# Fitting a helical minibinder to a FecR family protein

How can a small protein cover exposed leucines and methionine while also satisfying the charged side chains and backbone groups around them? That was the problem facing a 77-residue minibinder at this site on a FecR family protein from Chitinophaga.

Target sequence: MLFKSDTNYFKFLLPVALCTAVACHTTPPAAEKKPSSILTMQAPGVHYTSYQGDIGARRRITLPDSSVVILNSSSLLLVPDNYGQEKRQVLLDGDAWFTVNPAPAVFTVIADKLTAEVLGTQFRMRCFTNQQGATVHLLTGKLKVSKSYHSETDNQPEILERGNMILANKEIDLMEKETYNPQDAESWLADSLQLTNAQGLLMWRTLEDWYGVEISVKGDASKTTPVTKLFVKATLQQVLDALGKEQGFSYKTEGSKVEIKF

Starting binder: MNLLKEIYEALRKGKKVFPVLILIFNFADRIKEEYPGDEEEQIKKMLELLEELYELYKDNPDVQEILKFIIEALRSV

Predicted complex (target, then binder):
Amino acid sequence: MLFKSDTNYFKFLLPVALCTAVACHTTPPAAEKKPSSILTMQAPGVHYTSYQGDIGARRRITLPDSSVVILNSSSLLLVPDNYGQEKRQVLLDGDAWFTVNPAPAVFTVIADKLTAEVLGTQFRMRCFTNQQGATVHLLTGKLKVSKSYHSETDNQPEILERGNMILANKEIDLMEKETYNPQDAESWLADSLQLTNAQGLLMWRTLEDWYGVEISVKGDASKTTPVTKLFVKATLQQVLDALGKEQGFSYKTEGSKVEIKF
Amino acid sequence: MNLLKEIYEALRKGKKVFPVLILIFNFADRIKEEYPGDEEEQIKKMLELLEELYELYKDNPDVQEILKFIIEALRSV
């Protein structure tokens, strides 16, 4: 039996007050100056090498144990200089794919909301410190996921197998195991973006998720047509150039933010 | 009561709406960042997404029914 409420369901959604900058300006409000909170999670006395993805493009990183990280746009990976000596442990603020070589030592990815522990796996982890939502998608192997923070209600880890994922949101203290279509993870790994009758907000949200950027749209988009197009290993710029020519828009980028102008 | 949890539980019952939940959660983060403190504009933008999802899922009546319920709840504010 469902209980109905007269209450505004989104009243409690509260971001820190950031000025909504005019999208044409190159100087967003102070939010761009905030260092990632993942930096506070570094081990004392240990130096870390920092890797950051290019805007709208992926970066491949080979770790000393031959494990591979594919770091998405706007994402930060911290690798301790002593990686592999006692621990295989990295810090993530962002969106990355991990292909972890099997070994007896546990490989750990620590982010501000989720911690993933594996022995030999392929998985994608998306956990930005400036967002409440987070996901982990497991393709091969076995993976244990736990909250990186103390929960007043549930601190039990989840164990994932192929075709499992974690859907998390810290605002509502959610970390649940769900199923997903593994082909979606395989397509992301192959960098094979298929747009199928894509139009409107769903097209922009698809690009945001794929490239790790924020898109705002200005002007009159009413004359656009649905897009069916495959982009293989294309940068955000290549995709936006092609779509802009076809659909009649220009665009500007500033860091991880994109303004579309019709 | 936490609206995002209610949305999650309603949509999870469909089992095939998981990509929808990812889109909704990601979009909620982005509109809060884009329109901080402006709940009216945040609700308006969320409604635009939900209406597009409603049309996208025209071949899934169970998902459409849940989306319609959420849309109606947001419009009652």

All structures and binding effects here were a model's predictions, plausible but never measured. Each candidate was built on the best design so far and compared with it, and only improvements were carried forward.

## N to H at position 2, N to D at position 26, R to P at position 30

Due to these replacements, the predicted interaction was undermined. Binder N26 had hydrogen-bonded to target R126, and binder R30 had formed salt bridges with target E208 and E214. The candidate could not be placed reliably. Proline may have disrupted the second helix, but it was not tested alone.

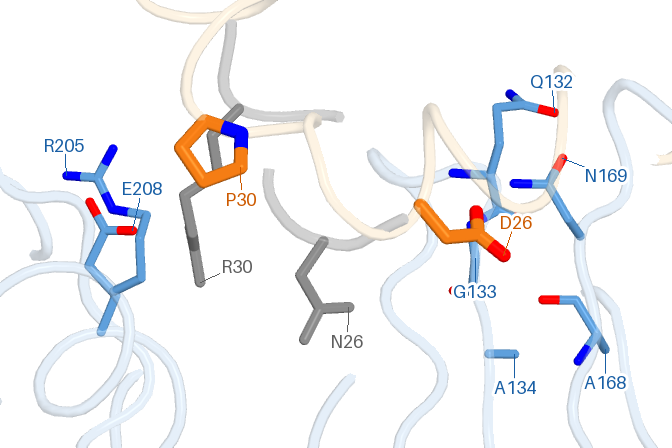
R to P at position 30 and N to D at position 26, overlaid on the earlier pose near target Q132, R205 and E208 (old side chains gray, new orange, target blue). These views use one predicted model apiece and draw its polar contacts as dashes; a bond that most other predictions lack is treated as absent in the text.

## E to K at position 39, L to Y at position 53

Relative to the starting design, modelled binding deteriorated. Binder E39 had made no consistent contact, while L53 had rested against target L202. A bulkier, more polar tyrosine may have fitted poorly there, though no dependable pose emerged to show it.

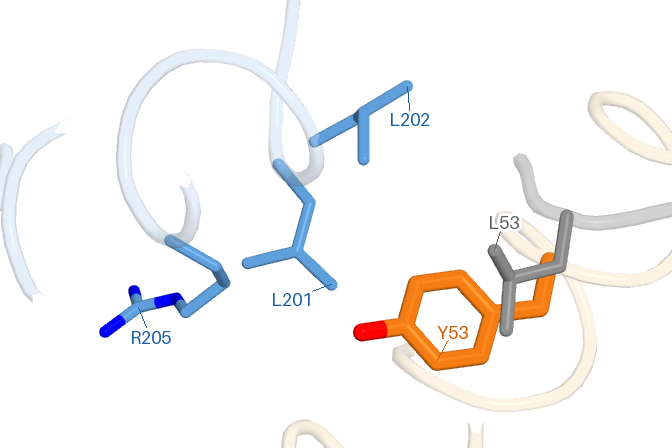
L to Y at position 53, beside target L201, L202 and R205.

## L to F at position 4, I to A at position 22, L to N at position 56

With these introduced, the model showed tighter binding in a different pose. Binder L4 had touched target I172, whereas the broader phenylalanine lay against Q132, N169 and E171. Alanine gave up packing on target M165. Asparagine kept the contact with target L202 and added a hydrogen bond to the T196 backbone, something leucine's side chain cannot do. All three were carried forward.

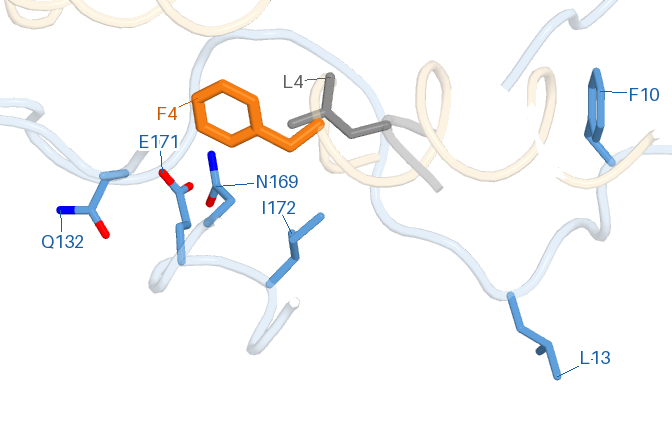
L to F at position 4, beside target Q132, N169, E171 and I172.

## F to P at position 18, F to E at position 27, L to V at position 49

Benchmarked against the best design so far, this candidate ranked higher for predicted binding. Binder F27 had leaned on target L202 and R205; glutamate formed a salt bridge with that arginine, plausibly a better match for its charge. Proline only grazed target L167, and valine kept just L201, but as the pose shifted, binder P19 reached target M165. All three were kept.

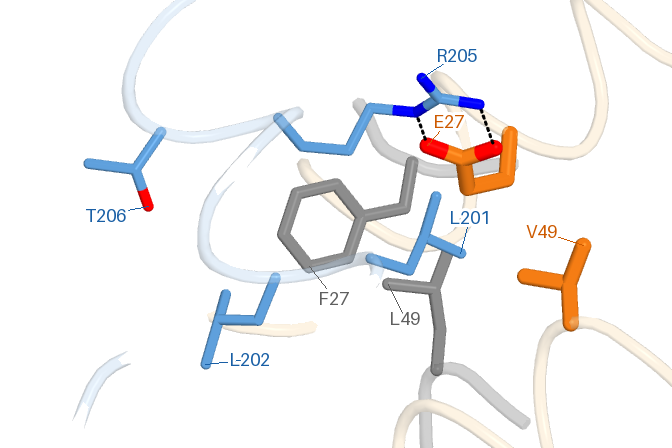
F to E at position 27 and L to V at position 49, beside target L201, L202 and R205.

## L to S at position 11, K to S at position 58

This pair was flagged as probably far tighter, and both were kept. Direct contacts did not explain the large predicted gain, since binder position 11 made no lasting contact and 58 only brushed the target. The accompanying shift may have helped: binder K16 formed a salt bridge with target E178, and binder P18 settled onto target M165.

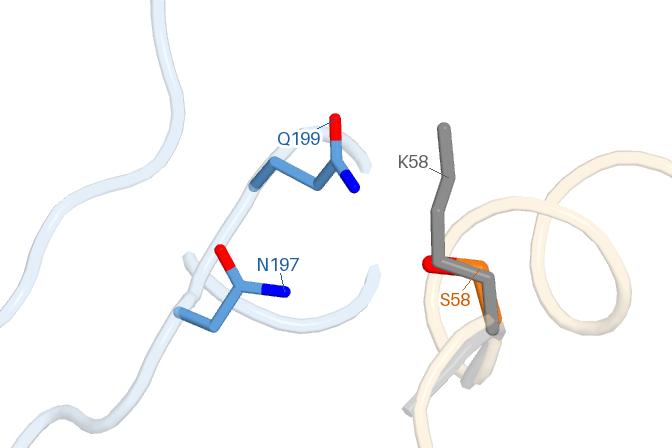
K to S at position 58, beside target N197 and Q199.

## F to L at position 4, K to Q at position 16, N to K at position 56

Introducing these sharply lowered predicted affinity. Leucine retained only target E171 from the phenylalanine's patch, and glutamine lost the salt bridge to target E178. Binder N56, by then hydrogen-bonded to the backbone of target L201 and L202, gave way to a lysine that scarcely reached Q199.

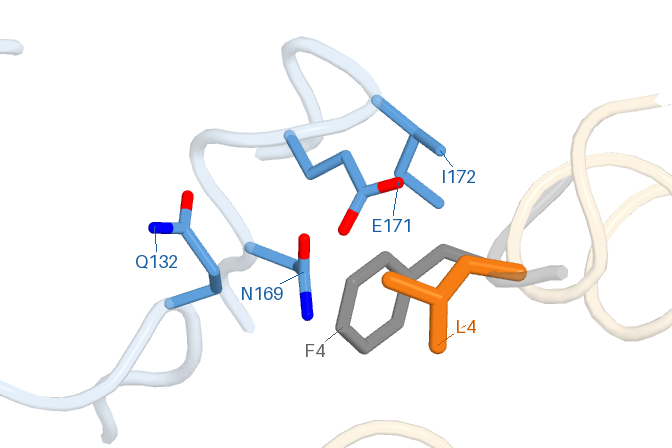
F to L at position 4, beside target Q132, N169, E171 and I172.

## K to Q at position 16, E to K at position 33

These replacements left the predicted interaction essentially undisturbed. Glutamine again lost target E178, while binder K33 hydrogen-bonded to the target N130 backbone and binder R12 paired with target E176. The lost salt bridge was perhaps dispensable, or offset by these gains.

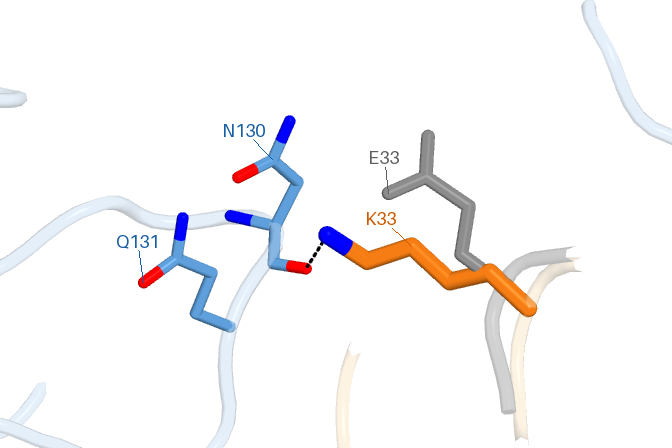
E to K at position 33, beside target N130 and Q131.

## Y to H at position 8, D to Q at position 29, V to F at position 49

Relative to the best design so far, computed binding deteriorated. Histidine preserved most of tyrosine's contacts, and phenylalanine, like valine, touched target L201. Binder D29 had hydrogen-bonded to the backbone of target Q132 and G133, but glutamine held only Q132, a possible source of the decline.

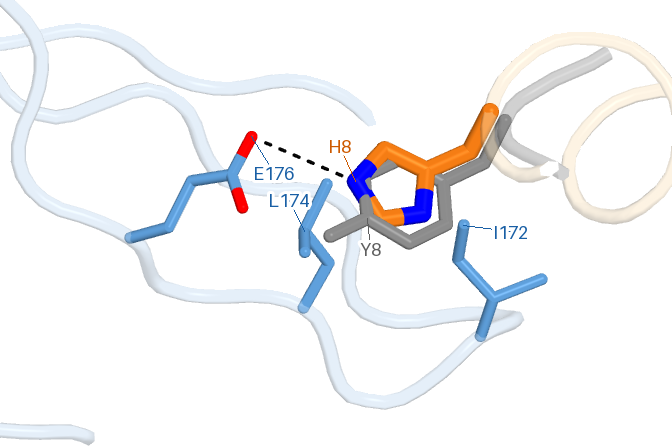
Y to H at position 8, beside target I172, L174 and E176.

## F to Y at position 25, D to E at position 29

With this pair in place, the model showed looser binding. Binder F25 had covered target L167, N169 and L174; tyrosine kept only L174. Glutamate preserved the charge but lost the bond to target G133, suggesting that side-chain length mattered at this loop.

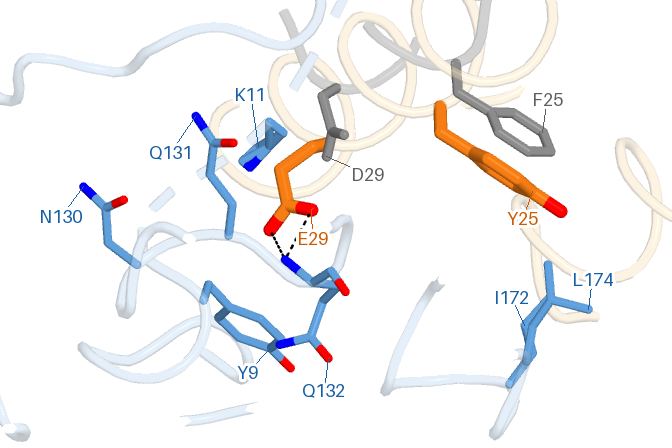
D to E at position 29 and F to Y at position 25, beside target Q131, Q132 and L174.

## F to E at position 4, K to G at position 16, N to K at position 56

This candidate ranked far below the best design so far for predicted binding. Glutamate traded aromatic packing for a negative charge near target E171, probably a repulsive pairing. Glycine lost target E178, and lysine touched target L202 without asparagine's bonds to the backbone.

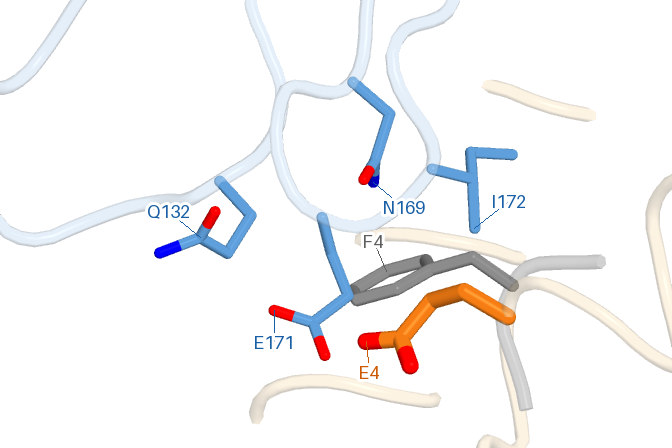
F to E at position 4, beside target Q132, N169, E171 and I172.

## Y to Q at position 8, N to K at position 26, N to K at position 56

The prediction flagged this set as probably far looser. Glutamine kept target I172 but lost the ring's contacts with L174 and E176. Binder K26 gained a salt bridge to target D209, yet put positive charge beside R126, formerly a hydrogen-bond partner. Binder K56 again missed the target backbone.

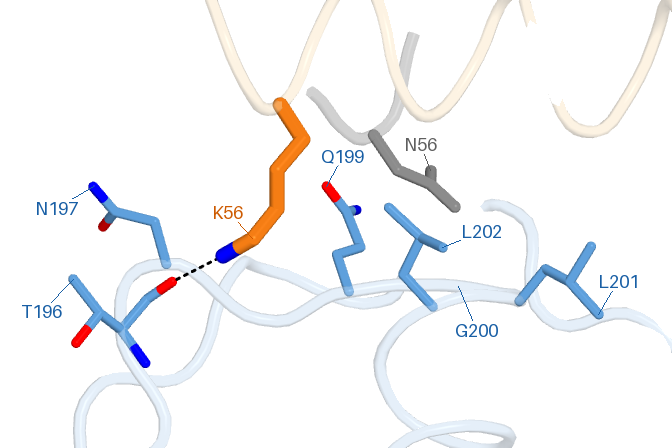
N to K at position 56, beside target Q199 through L202.

## A to Y at position 22, N to D at position 26

Introducing these lowered expected affinity. Tyrosine reached target G133, A134 and T135, where alanine had made little contact, and both new side chains hydrogen-bonded to target Q131. However, the pose shifted, and the bonds to target R126 and the G133 backbone disappeared, perhaps outweighing the added packing.

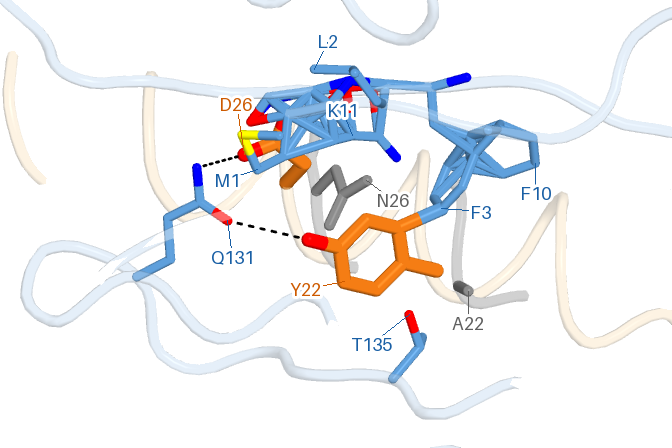
A to Y at position 22 and N to D at position 26, beside target Q131 and T135.

## K to M at position 32, E to D at position 33, N to S at position 56

After these replacements, the modelled interaction was about as strong as before. Methionine lost the salt bridge to target E171, and binder position 33 stayed peripheral. Serine hydrogen-bonded to the backbone of target Q199, L201 and L202, suggesting that another small polar residue could do asparagine's job.

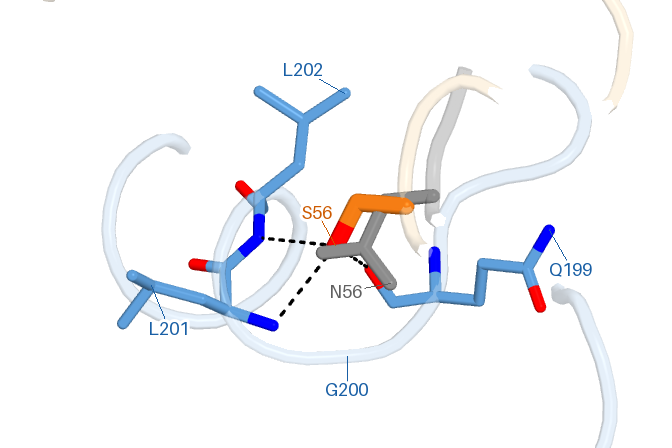
N to S at position 56, beside target Q199 through L202.

## K to V at position 5, F to Y at position 25, N to K at position 56

Against the best design so far, predicted binding deteriorated greatly. Valine gained packing on target I172, but tyrosine lost N169 and lysine lost the backbone bonds. Binder L53 and Y57 also slipped off target L201 and L202, respectively.

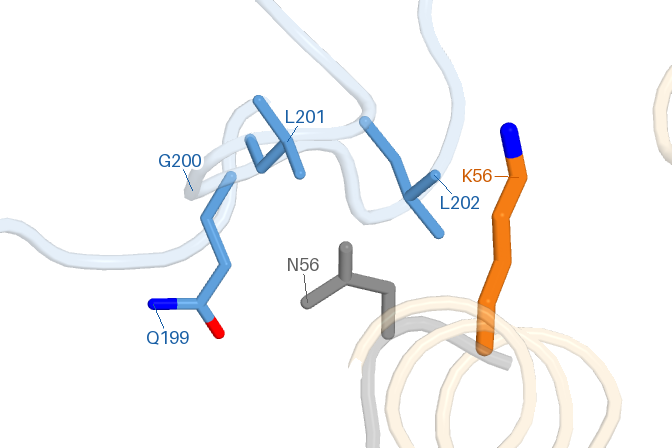
N to K at position 56, beside target Q199 through L202.

## E to N at position 9, N to K at position 26, N to K at position 56

Once these were introduced, computed binding was looser. Binder position 9 made no stable contact in either form. Binder K26 again sat between like-charged target R126 and oppositely charged D209, while binder K56 only skimmed target L202.

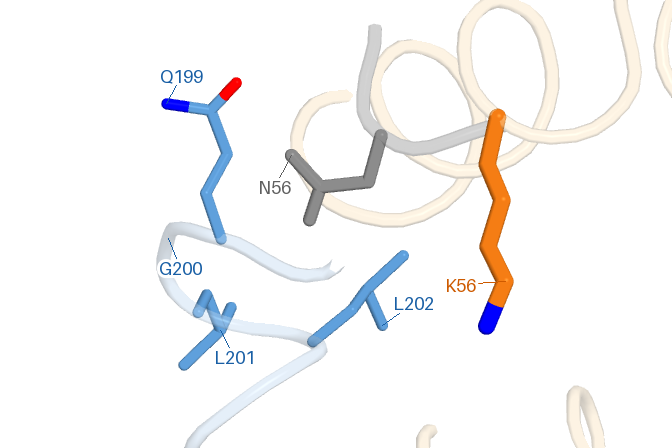
N to K at position 56, beside target Q199 through L202.

## N to K at position 26, N to K at position 56

Benchmarked against the best design so far, the two lysines alone ranked far lower for predicted binding. Both asparagines' hydrogen bonds vanished, and binder K26 faced target R126 with no compensating salt bridge. The contacts did not reveal how the previous candidate's change at position 9 might have softened the loss.

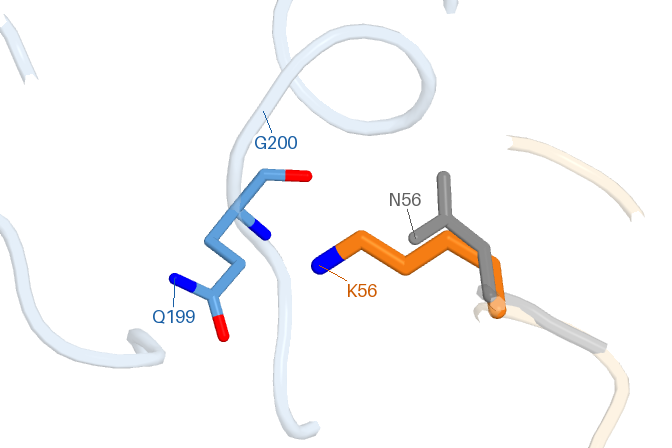
N to K at position 56, with the old binder overlaid on the new pose near target Q199 and G200.

## N to D at position 2, D to K at position 29

The model flagged this pair as probably far looser. Aspartate lost binder N2's hydrogen bond to target E171, possibly through charge repulsion. Lysine lay along target N130 to Q132 but, unable to accept hydrogen bonds, did not reproduce binder D29's hold on that backbone.

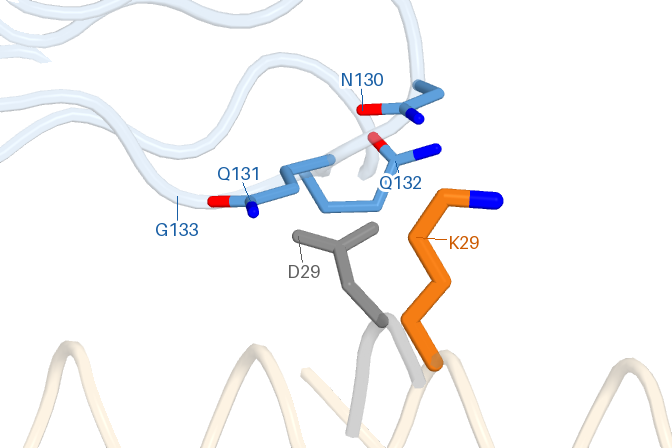
D to K at position 29, beside target N130 through G133.

## What this target wants from a binder

The best design overall was the fifth candidate, predicted to bind far better than the start. It carried F4, S11, P18, A22, E27, V49, N56 and S58.

Final sequence: MNLFKEIYEASRKGKKVPPVLALIFNEADRIKEEYPGDEEEQIKKMLEVLEELYENYSDNPDVQEILKFIIEALRSV

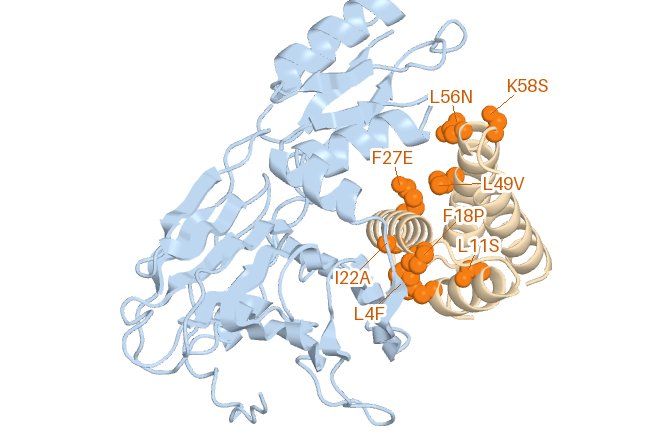
The final complex, with the target pale blue, the binder pale orange and side chains differing from the start as orange spheres.

Because replacements came in groups, preferences at single positions remained inferences. The predictions favored aromatic rings at binder positions 4, 8 and 25, covering the target from L167 to E176, with binder P18 and P19 on target M165. Hydrophobic V49, L53 and Y57 on the binder covered target L201 and L202, while binder E27 and R30 matched the charges of target R205 and E208.

They also favored short hydrogen-bonding side chains on the binder: N26 for target R126, D29 for the target's Q132 and G133 backbone, and asparagine or serine at 56 for its L201 and L202 backbone. They disfavored candidates with lysine at binder positions 26, 29 or 56, leucine or glutamate at 4, tyrosine at 25, aspartate at 26, or a longer side chain at 29.